Designing a nanobody against an SCP-2 family protein from Marinospirillum

The chemical problem at this site was how to cover a mixed surface. The target, an SCP-2 sterol transfer family protein from Marinospirillum, presented a largely helical face where leucines, methionines and aromatic rings lay among lysines and glutamines. Burying the greasy groups is generally favorable, but stripping water from their polar neighbors has a cost. All structures and binding outcomes here came from computational prediction and were not measured.

Target sequence: MLKLRFLLWMLGRLLKGAWRKDEAFRQKLEQQPLRFVIKTSDQRLGRSYSLQPNGIQSTSGDLDQADMKLVFNTPTEAWQTLTSKDKNAFMRAIQEGAVKVEGDYKQLFHLQGLMKHLKV

Starting nanobody: EVQLVESGGGLVQPGGSLRLSCAASGVTSDNGFMGWFRQAPGKGREFVATHGRSGSESRTNYADSVKGRFTISRDNAGNSVYLQMNSLRAEDTAVYYCLFNEPDSSSPFGTDTYWGQGTQVTVSS

Structure prediction before any mutation:
Amino acid sequence: MLKLRFLLWMLGRLLKGAWRKDEAFRQKLEQQPLRFVIKTSDQRLGRSYSLQPNGIQSTSGDLDQADMKLVFNTPTEAWQTLTSKDKNAFMRAIQEGAVKVEGDYKQLFHLQGLMKHLKV
Amino acid sequence: EVQLVESGGGLVQPGGSLRLSCAASGVTSDNGFMGWFRQAPGKGREFVATHGRSGSESRTNYADSVKGRFTISRDNAGNSVYLQMNSLRAEDTAVYYCLFNEPDSSSPFGTDTYWGQGTQVTVSS
């Protein structure tokens, strides 16, 4: 639980870093902004992200105005998927039902393209 | 460079069937997912079906609007994906796009997504 909460917070920081440092990232957001949520199905943990041309915001909780939500069955599955070194782990989790996509699947692929810009 | 070519679209009456095919070329890895999306006039592109492969295992996922009517399959080489569409309805009328999604080899995060040119499916009496 605590580890996952920190990971979701850190994702917000990485996105803000990309927005600040990477012009291609900003250009993708000018073409298509993105609001998304990562949460657990028991609703004990969630974080909302707003990726706009003018900035990045993240807040704890599940905001209903998201374009897409990633709903993990459990915090353990969320941690394992999001920290996996297997780059296919996320799509495999979708197919195995460990995570469900609510909303527009096109936005999932948009998010995955944006994730190429994150640096550790 | 990955290229995707769809085929098998056409005009069909309600209740009819079509089989779409998508051939991928330029693929250097079988670590990816293939699937189908569709776009009706004046609307956004919506999910239809995906097929992921891991070793000898495969998994499929379908939009609720097509479950029980459409079946996705993938050949043994993994370079082609098929969509069997049965019990077609007028609301299935759209341009159908093949998708290939794979990990980006030059980045520790994210994936590359490739789309085909689309094939028209028209369901009309």
């Amino acid at each position: 639980m605590l580890k996952l909460r920190f990971l979701l917070w850190m994702l917000g920081r990485l996105l803000k870093g990309a927005w600040r440092k990477d012009e291609a990232f900003r250009q993708k957001l000018e073409q298509q902004p993105l609001r998304f949520v990562i949460k657990t199905s028991d609703q004990r943990l969630g974080r909302s992200y707003s990726l706009q041309p003018n900035g990045i915001q993240s807040t704890s909780g599940d905001l209903d105005q998201a374009d897409m939500k990633l709903v993990f069955n459990t915090p353990t599955e969320a941690w394992q998927t999001l920290t996996s070194k297997d780059k296919n782990a996320f799509m495999r989790a979708i197919q195995e039902g460990a995570v469900k996509v609510e909303g527009d699947y096109k936005q999932l692929f948009h998010l995955q393209g944006l994730m190429k810009h994150l640096k550790v | 460079e990955v290229q995707l070519v769809e085929s098998g679209g056409g005009l069909v009456q309600p209740g009819g069937s079509l089989r779409l095919s998508c051939a991928a070329s330029g693929v250097t890895s079988d670590n990816g997912f293939m699937g189908w999306f569709r776009q009706a006039p004046g609307k956004g592109r919506e999910f239809v079906a995906t097929h992921g492969r891991s070793g000898s295992e495969s998994r499929t996922n379908y939009a609720d609007s097509v479950k029980g009517r459409f079946t996705i399959s993938r050949d043994n080489a993994g370079n082609s994906v098929y969509l069997q569409m049965n019990s077609l309805r007028a609301e299935d009328t759209a341009v159908y796009y093949c998708l290939f999604n794979e990990p980006d080899s030059s980045s520790p995060f994210g994936t590359d997504t490739y789309w085909g040119q689309g094939t028209q499916v028209t369901v009309s009496s």

Numbering runs sequentially along each chain, without an antibody numbering scheme. All mutations were in the binder, and each design was made from the running best and compared with it.

Design 1. F33Y in CDR1 was combined with G110R in CDR3. Binder Phe33 had rested against target Asn88, Met91 and Gln95, while Gly110 only grazed Gln112, Met115 and Lys116. The design ranked worse than the start and was dropped. It had no reliable pose, so the cause was unclear: the added hydroxyl may have fitted poorly, or the arginine may have been unwelcome near target Lys116.

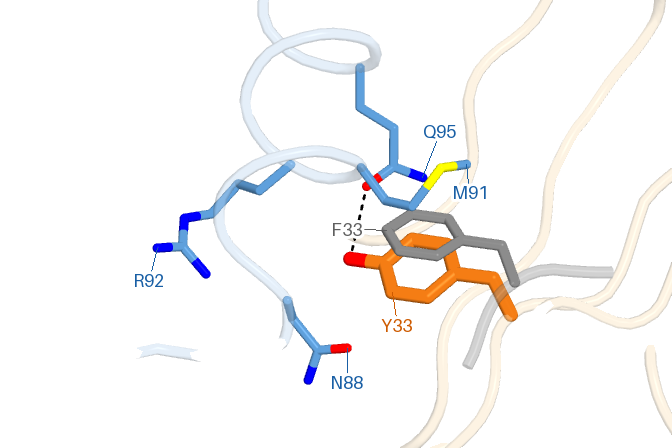
F33Y is shown with target Asn88, Met91, Arg92 and Gln95, with the old side chain gray, the new one orange and target residues blue. Only one of the repeated predictions is pictured each time, with dashes for its possible hydrogen bonds; the description keeps to bonds found in a majority of the models.

Design 2. P103R replaced a CDR3 proline that lay against target Lys87. The result was inferior by the score, and the model could not place the binder with confidence. Losing proline's backbone restraint could have loosened the loop, and a positive charge beside a lysine may have added to the problem.

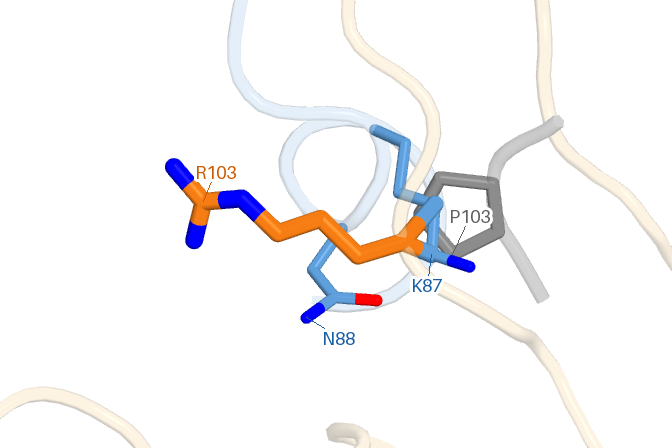
P103R is shown with target Lys87 and Asn88.

Design 3. R59Y in CDR2 came with T113S in CDR3. Binder Arg59 had contacted target Gln95 and Glu96, with a backbone hydrogen bond to Gln95, and Thr113 had brushed the target's Phe109. The ranking was essentially unchanged, and the starting nanobody remained the running best. Tyr59 kept the backbone bond and leaned on target Arg92, while Ser113 packed against target Phe109. Binder Thr50 gained a hydrogen bond to Gln95 and Thr111 lost one to Gln112, so gains and losses may have cancelled.

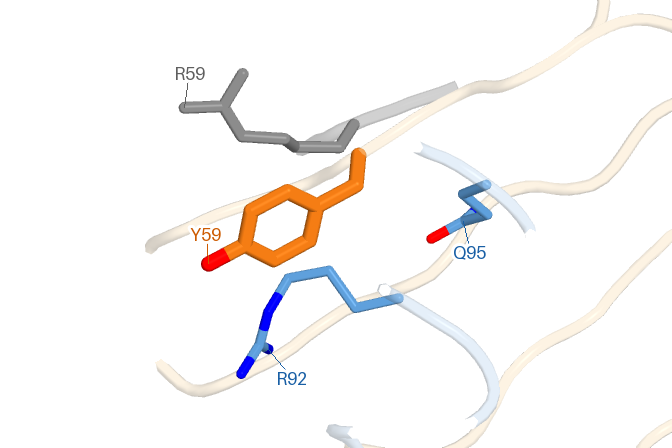
R59Y is shown with target Arg92 and Gln95, with the old binder superposed on the new pose.

Design 4. S54A in CDR2 was paired with D104I in CDR3. Binder Ser54 had no consistent partner, whereas Asp104 made a backbone hydrogen bond to target Lys87 and both packed and formed a salt bridge with Lys116. The modelled interface improved greatly, and this became the running best. Ala54 now sat against target Met91 and Arg92, and Ile104 retained the packing on Lys116 without either polar interaction. Binder Phe33 also reached target Tyr105 and Leu108, and Asn31 met Asn88. A lysine's hydrocarbon stem can suit a nonpolar partner, and the binder appeared to have reseated, but this design could not divide the credit between the mutations.

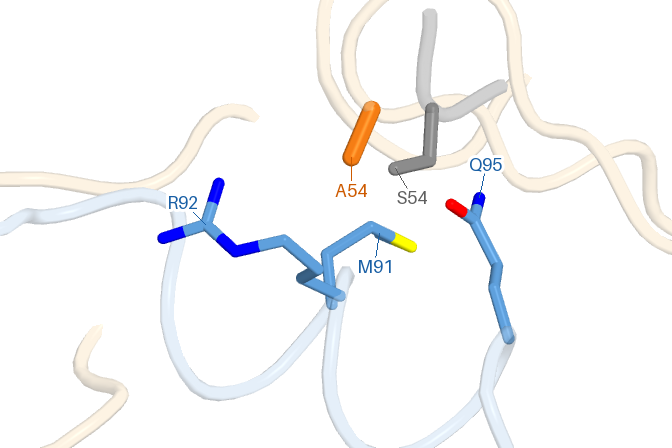
S54A is shown with target Met91, Arg92 and Gln95, with the old binder superposed on the new pose.

Design 5. T111Y changed a CDR3 threonine that lay against target Gln112 and shared a backbone-to-backbone hydrogen bond with it. This mutation was predicted to be damaging and was not kept. Tyr111 touched target Phe90 and Gln112, but the backbone bond disappeared, as did the contact between binder Phe109 and target Leu111. The large ring probably kept the loop from approaching the helix properly.

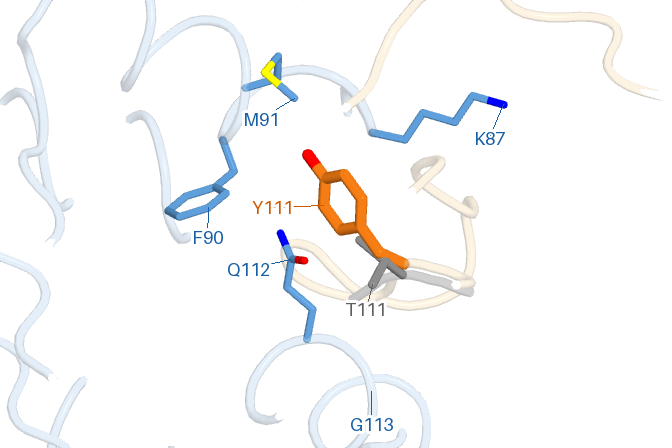
T111Y is shown with target Lys87, Phe90, Met91, Gln112 and Gly113.

Design 6. F109W enlarged the binder's Phe109, a CDR3 residue by now enclosed by target Leu70, Leu82, Phe90, Leu111 and Met115. The design ranked lower than the running best. Trp109 retained Leu82 and Met115, reached Leu11 and hydrogen bonded to the Leu82 backbone, but it gave up Leu70, Phe90 and Leu111. The indole apparently could not sit where the phenyl ring had, and the new bond did not compensate.

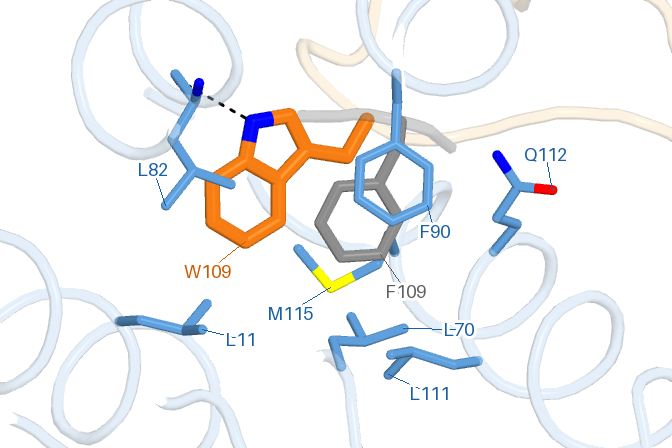
F109W is shown with target Leu11, Leu70, Leu82, Phe90, Leu111, Gln112 and Met115.

Design 7. N101G removed a CDR3 side chain that packed against the target's Phe109. The design was far inferior by the score, and no dependable pose emerged. Glycine would both erase that contact and make the backbone more flexible, either of which might have unsettled the loop.

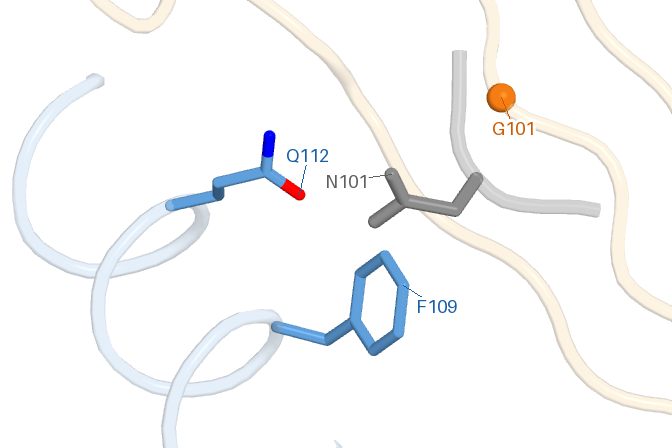
N101G is shown with target Phe109 and Gln112.

Design 8. T111S took a methyl group off binder Thr111, which had packing and a backbone hydrogen bond with target Gln112. It was predicted to be advantageous and was carried forward. Ser111 preserved both interactions and added another hydrogen bond to Gln112. Binder Asn101 also bonded to Gln112, Arg59 bonded to the target Ile94 backbone and Pro108 met target Leu82, although Ser107 lost a bond to the Met115 backbone. Taken with the tyrosine result, this suggested a tight spot where a small hydroxyl side chain could orient best.

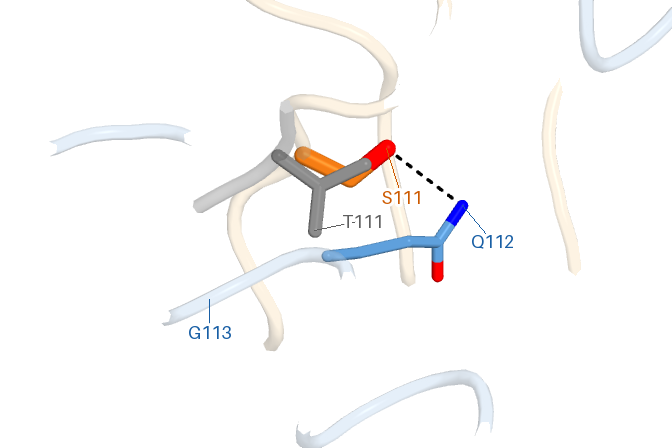
T111S is shown with target Gln112 and Gly113.

Design 9. P108W put a large aromatic residue in place of a CDR3 proline whose packing partner was target Leu82. The design ranked higher and became the running best. Trp108 kept Leu82 and extended to target Leu7, Leu11, Leu14, Met115 and Leu118. The likely benefit was burial of a broad hydrophobic patch that proline was too small to cover. Tryptophan seemed to have room here that it had lacked at the neighboring position.

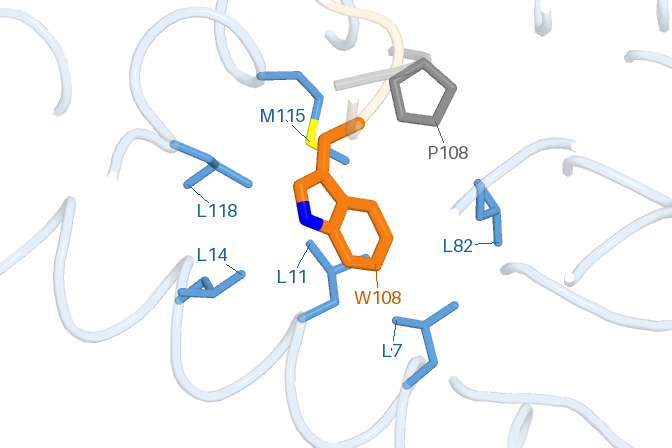
P108W is shown with target Leu7, Leu11, Leu14, Leu82, Met115 and Leu118, with the old binder superposed on the new pose.

Design 10. I104D restored the original aspartate where binder Ile104 rested on target Lys116. The modelled interface deteriorated sharply. Asp104 still touched Lys116 but formed no salt bridge. Binder Phe33 moved off target Ile94 and Tyr105 toward Gln95, and Asn31 lost Asn88, while Arg59 gained a salt bridge with Glu96. This single change showed that isoleucine mattered in the running best, perhaps by supporting the seating of the whole binder.

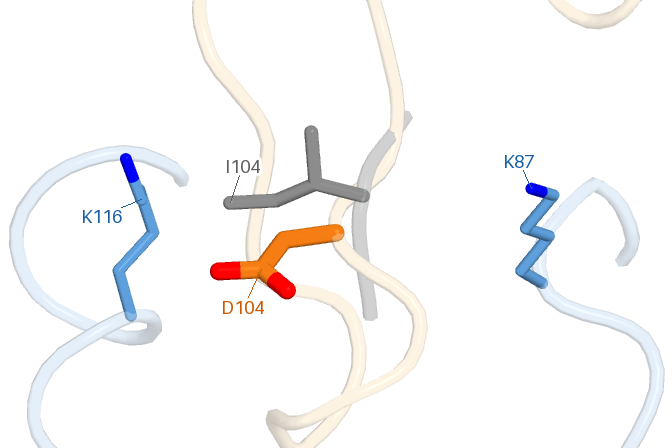
I104D is shown with target Lys87 and Lys116.

Design 11. P103Y replaced binder Pro103, which at this stage only skimmed target Lys87, Asn88 and Met91. The design ranked far worse and yielded no trustworthy pose. Such light contacts did not explain the size of the drop. Since arginine had also fared poorly here, proline's compact shape or its restraint on the loop was probably what counted.

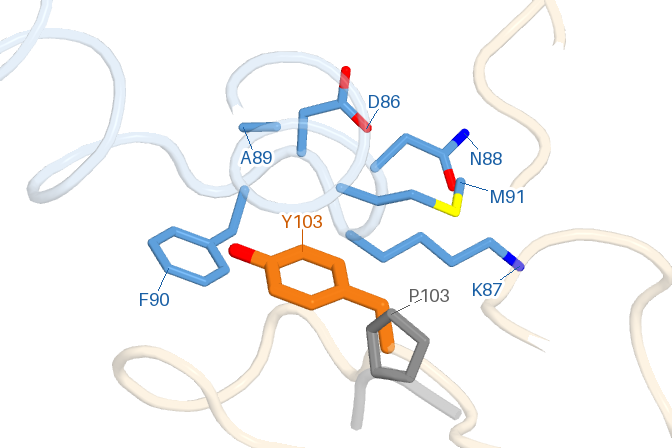
P103Y is shown with target Asp86, Lys87, Asn88, Ala89, Phe90 and Met91.

Design 12. G32N in CDR1 was combined with I104D. Binder Gly32 had been in marginal contact with target Met91, and Ile104 had packed on Lys116. The pair was predicted to be highly damaging. Asn32 merely brushed Met91 and Gln95, and Asp104 again lay against Lys116 without a salt bridge. Binder Phe33 lost target Leu108, Thr50 lost target Phe109 and Ala54 lost Met91. Because I104D alone had caused a large drop, little could be concluded about G32N.

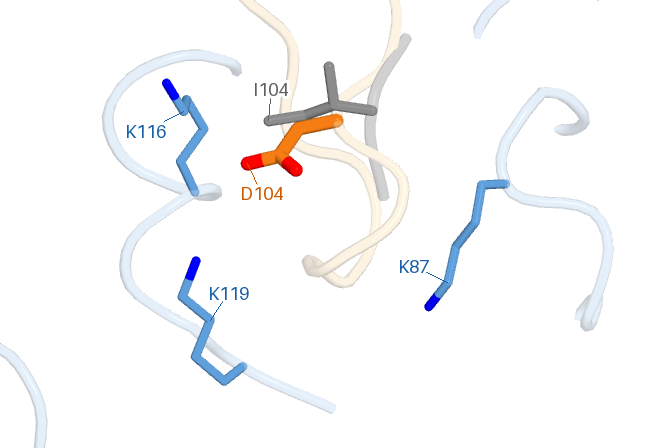
I104D is shown with target Lys87, Lys116 and Lys119.

Design 13. G52L added a branched side chain at a CDR2 glycine that scarcely touched target Gln95. The design was inferior by the score. Leu52 did pack against target Met91, Ile94 and Gln95, but binder Thr50 lost target Phe109 and Ala54 lost Gln95. The added bulk may have displaced its neighbors from the surface.

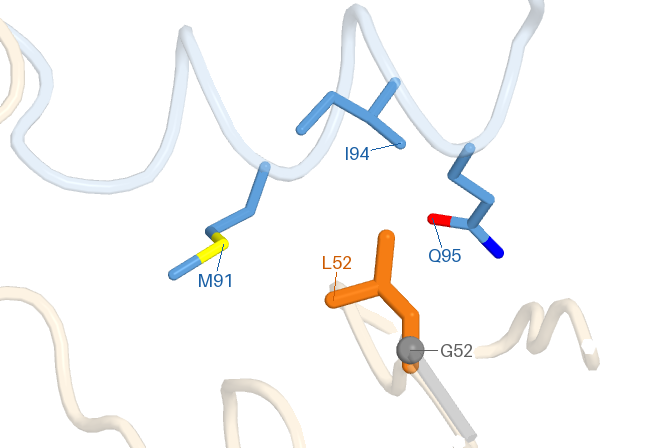
G52L is shown with target Met91, Ile94 and Gln95.

Design 14. S106D introduced a negative charge at a CDR3 serine that lay against target Lys85. It was predicted to be tolerated, with no clear gain, and was not adopted. Asp106 made a backbone-to-backbone hydrogen bond with target Val120 and no salt bridge with Lys85. Binder Trp108 gained a similar bond to Leu118, while Ala54 lost Gln95. The loop seemed able to rearrange here without making use of the charge.

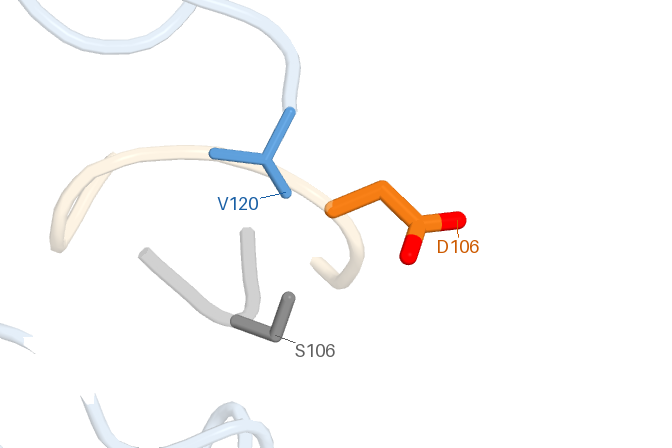
S106D is shown with target Val120, with the old binder superposed on the new pose.

Design 15. F33L took the aromatic ring from binder Phe33, which in the running best contacted target Met91, Ile94, Tyr105, Leu108 and Phe109. The design ranked much lower. Leu33 reached only Met91 and Gln95, and binder Thr50 and Ala54 also lost packing. Hydrophobicity alone was apparently insufficient, and the ring's reach and flat shape were probably needed to span this patch.

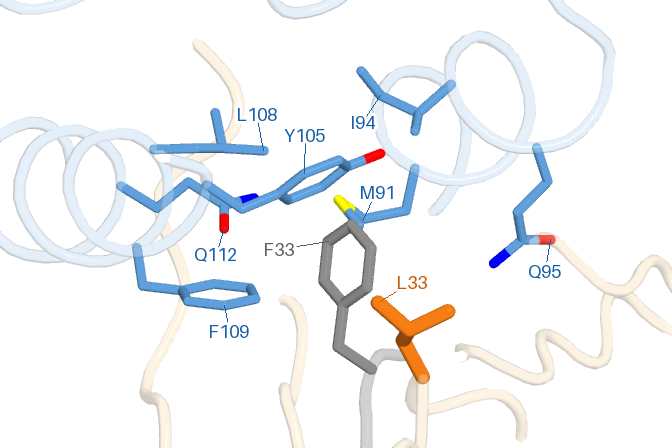
F33L is shown with target Met91, Ile94, Gln95, Tyr105, Leu108, Phe109 and Gln112.

Design 16. I104D was paired with S107Q, also in CDR3. Binder Ile104 had rested on target Lys116, and Ser107 had grazed Leu82 and Ser84. The modelled interface deteriorated, and the running best stood. Gln107 was as peripheral as serine had been, while Asp104 this time formed salt bridges with target Lys116 and Lys119. Binder Phe33 nevertheless lost Ile94, and Ala54 lost Gln95. The charge pairs may have softened the penalty seen with I104D alone, but exposed salt bridges compete with water and did not appear to replace what isoleucine provided.

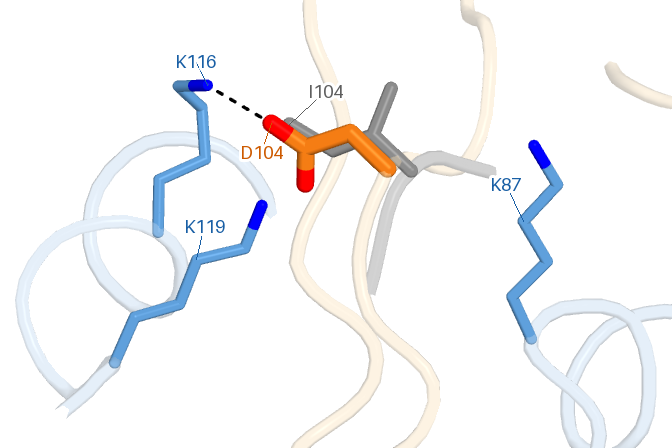
I104D is shown with target Lys87, Lys116 and Lys119.

Design 17. G52Y placed an aromatic ring at binder Gly52, whose contact with target Gln95 was faint. This design ranked worse. Tyr52 packed against target Asn88, Arg92 and Gln95 and hydrogen bonded to Arg92, and binder Arg59 gained a salt bridge with Glu96. However, Phe33 came away from target Ile94 and Tyr105, and Asn31 from Asn88. As with leucine, a large side chain here seemed to win local contacts at the expense of existing packing.

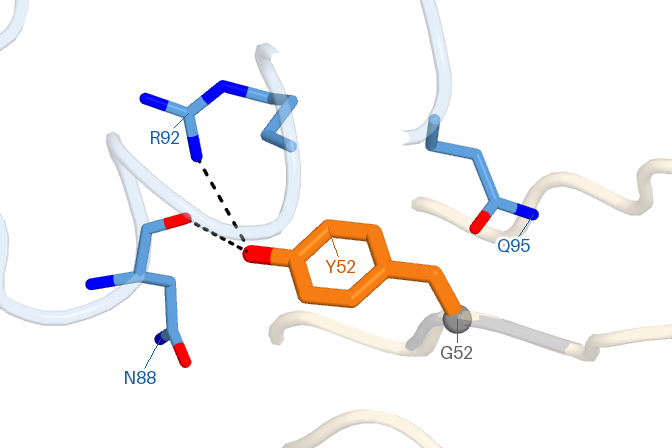
G52Y is shown with target Asn88, Arg92 and Gln95, with the old binder superposed on the new pose.

Design 18. S111P replaced the binder serine that packed against target Gln112 and hydrogen bonded to it, including backbone to backbone. The mutation was predicted to be severely damaging, and the model settled on no convincing pose. Proline has neither a hydroxyl nor a backbone NH, and it restricts the chain's geometry, so it probably broke the pairing with Gln112.

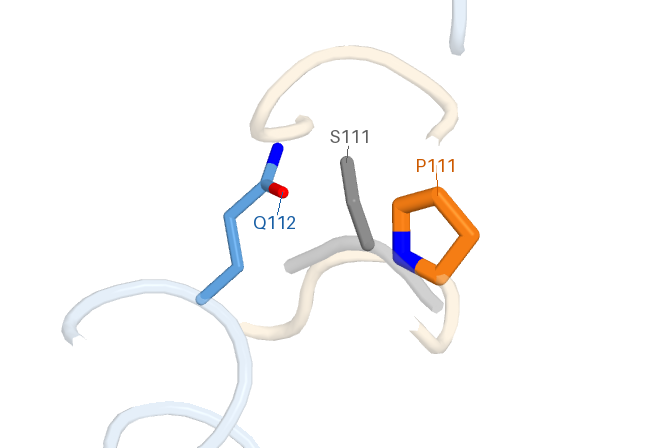
S111P is shown with target Gln112.

The best design overall was design 9, which carried S54A, D104I, P108W and T111S. It ranked far higher than the start, and its interface was predicted with confidence.

Final nanobody: EVQLVESGGGLVQPGGSLRLSCAASGVTSDNGFMGWFRQAPGKGREFVATHGRAGSESRTNYADSVKGRFTISRDNAGNSVYLQMNSLRAEDTAVYYCLFNEPISSSWFGSDTYWGQGTQVTVSS

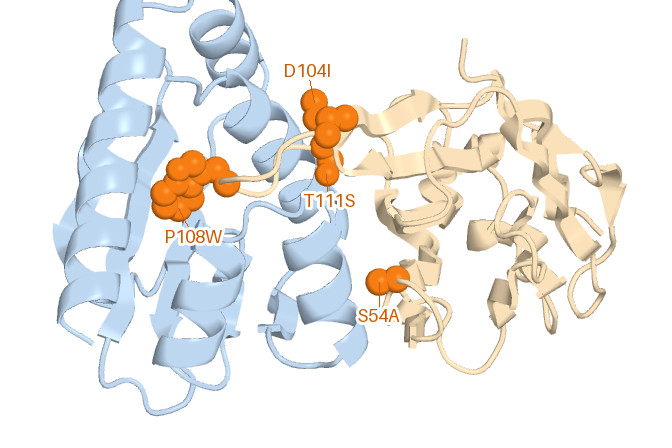
The final complex is shown with the target pale blue, the binder pale orange and the side chains that differ from the start as orange spheres.

For this target, the predictions favored aromatic side chains matched to each hydrophobic patch. In the binder, that meant tryptophan at 108 against the leucines around target Leu82 and Met115, phenylalanine at 109 against target Leu70, Phe90 and Leu111, and phenylalanine at 33 between target Met91 and Tyr105. Isoleucine was preferred to aspartate at binder position 104, beside target Lys116, while binder Asp112 supplied a salt bridge to that lysine. Target Gln112 was best served by a small serine at binder position 111, supported by Asn101. Binder Ala54 and Arg59 covered the region around target Gln95, although alanine's contribution was never isolated.

The predictions argued against bulky residues at binder positions 52 and 111, proline at 111, glycine at 101, arginine or tyrosine in place of Pro103, tryptophan at 109 and leucine at 33. New contacts or salt bridges generally did not pay off when the established hydrophobic packing or the backbone bond to target Gln112 was lost along the way.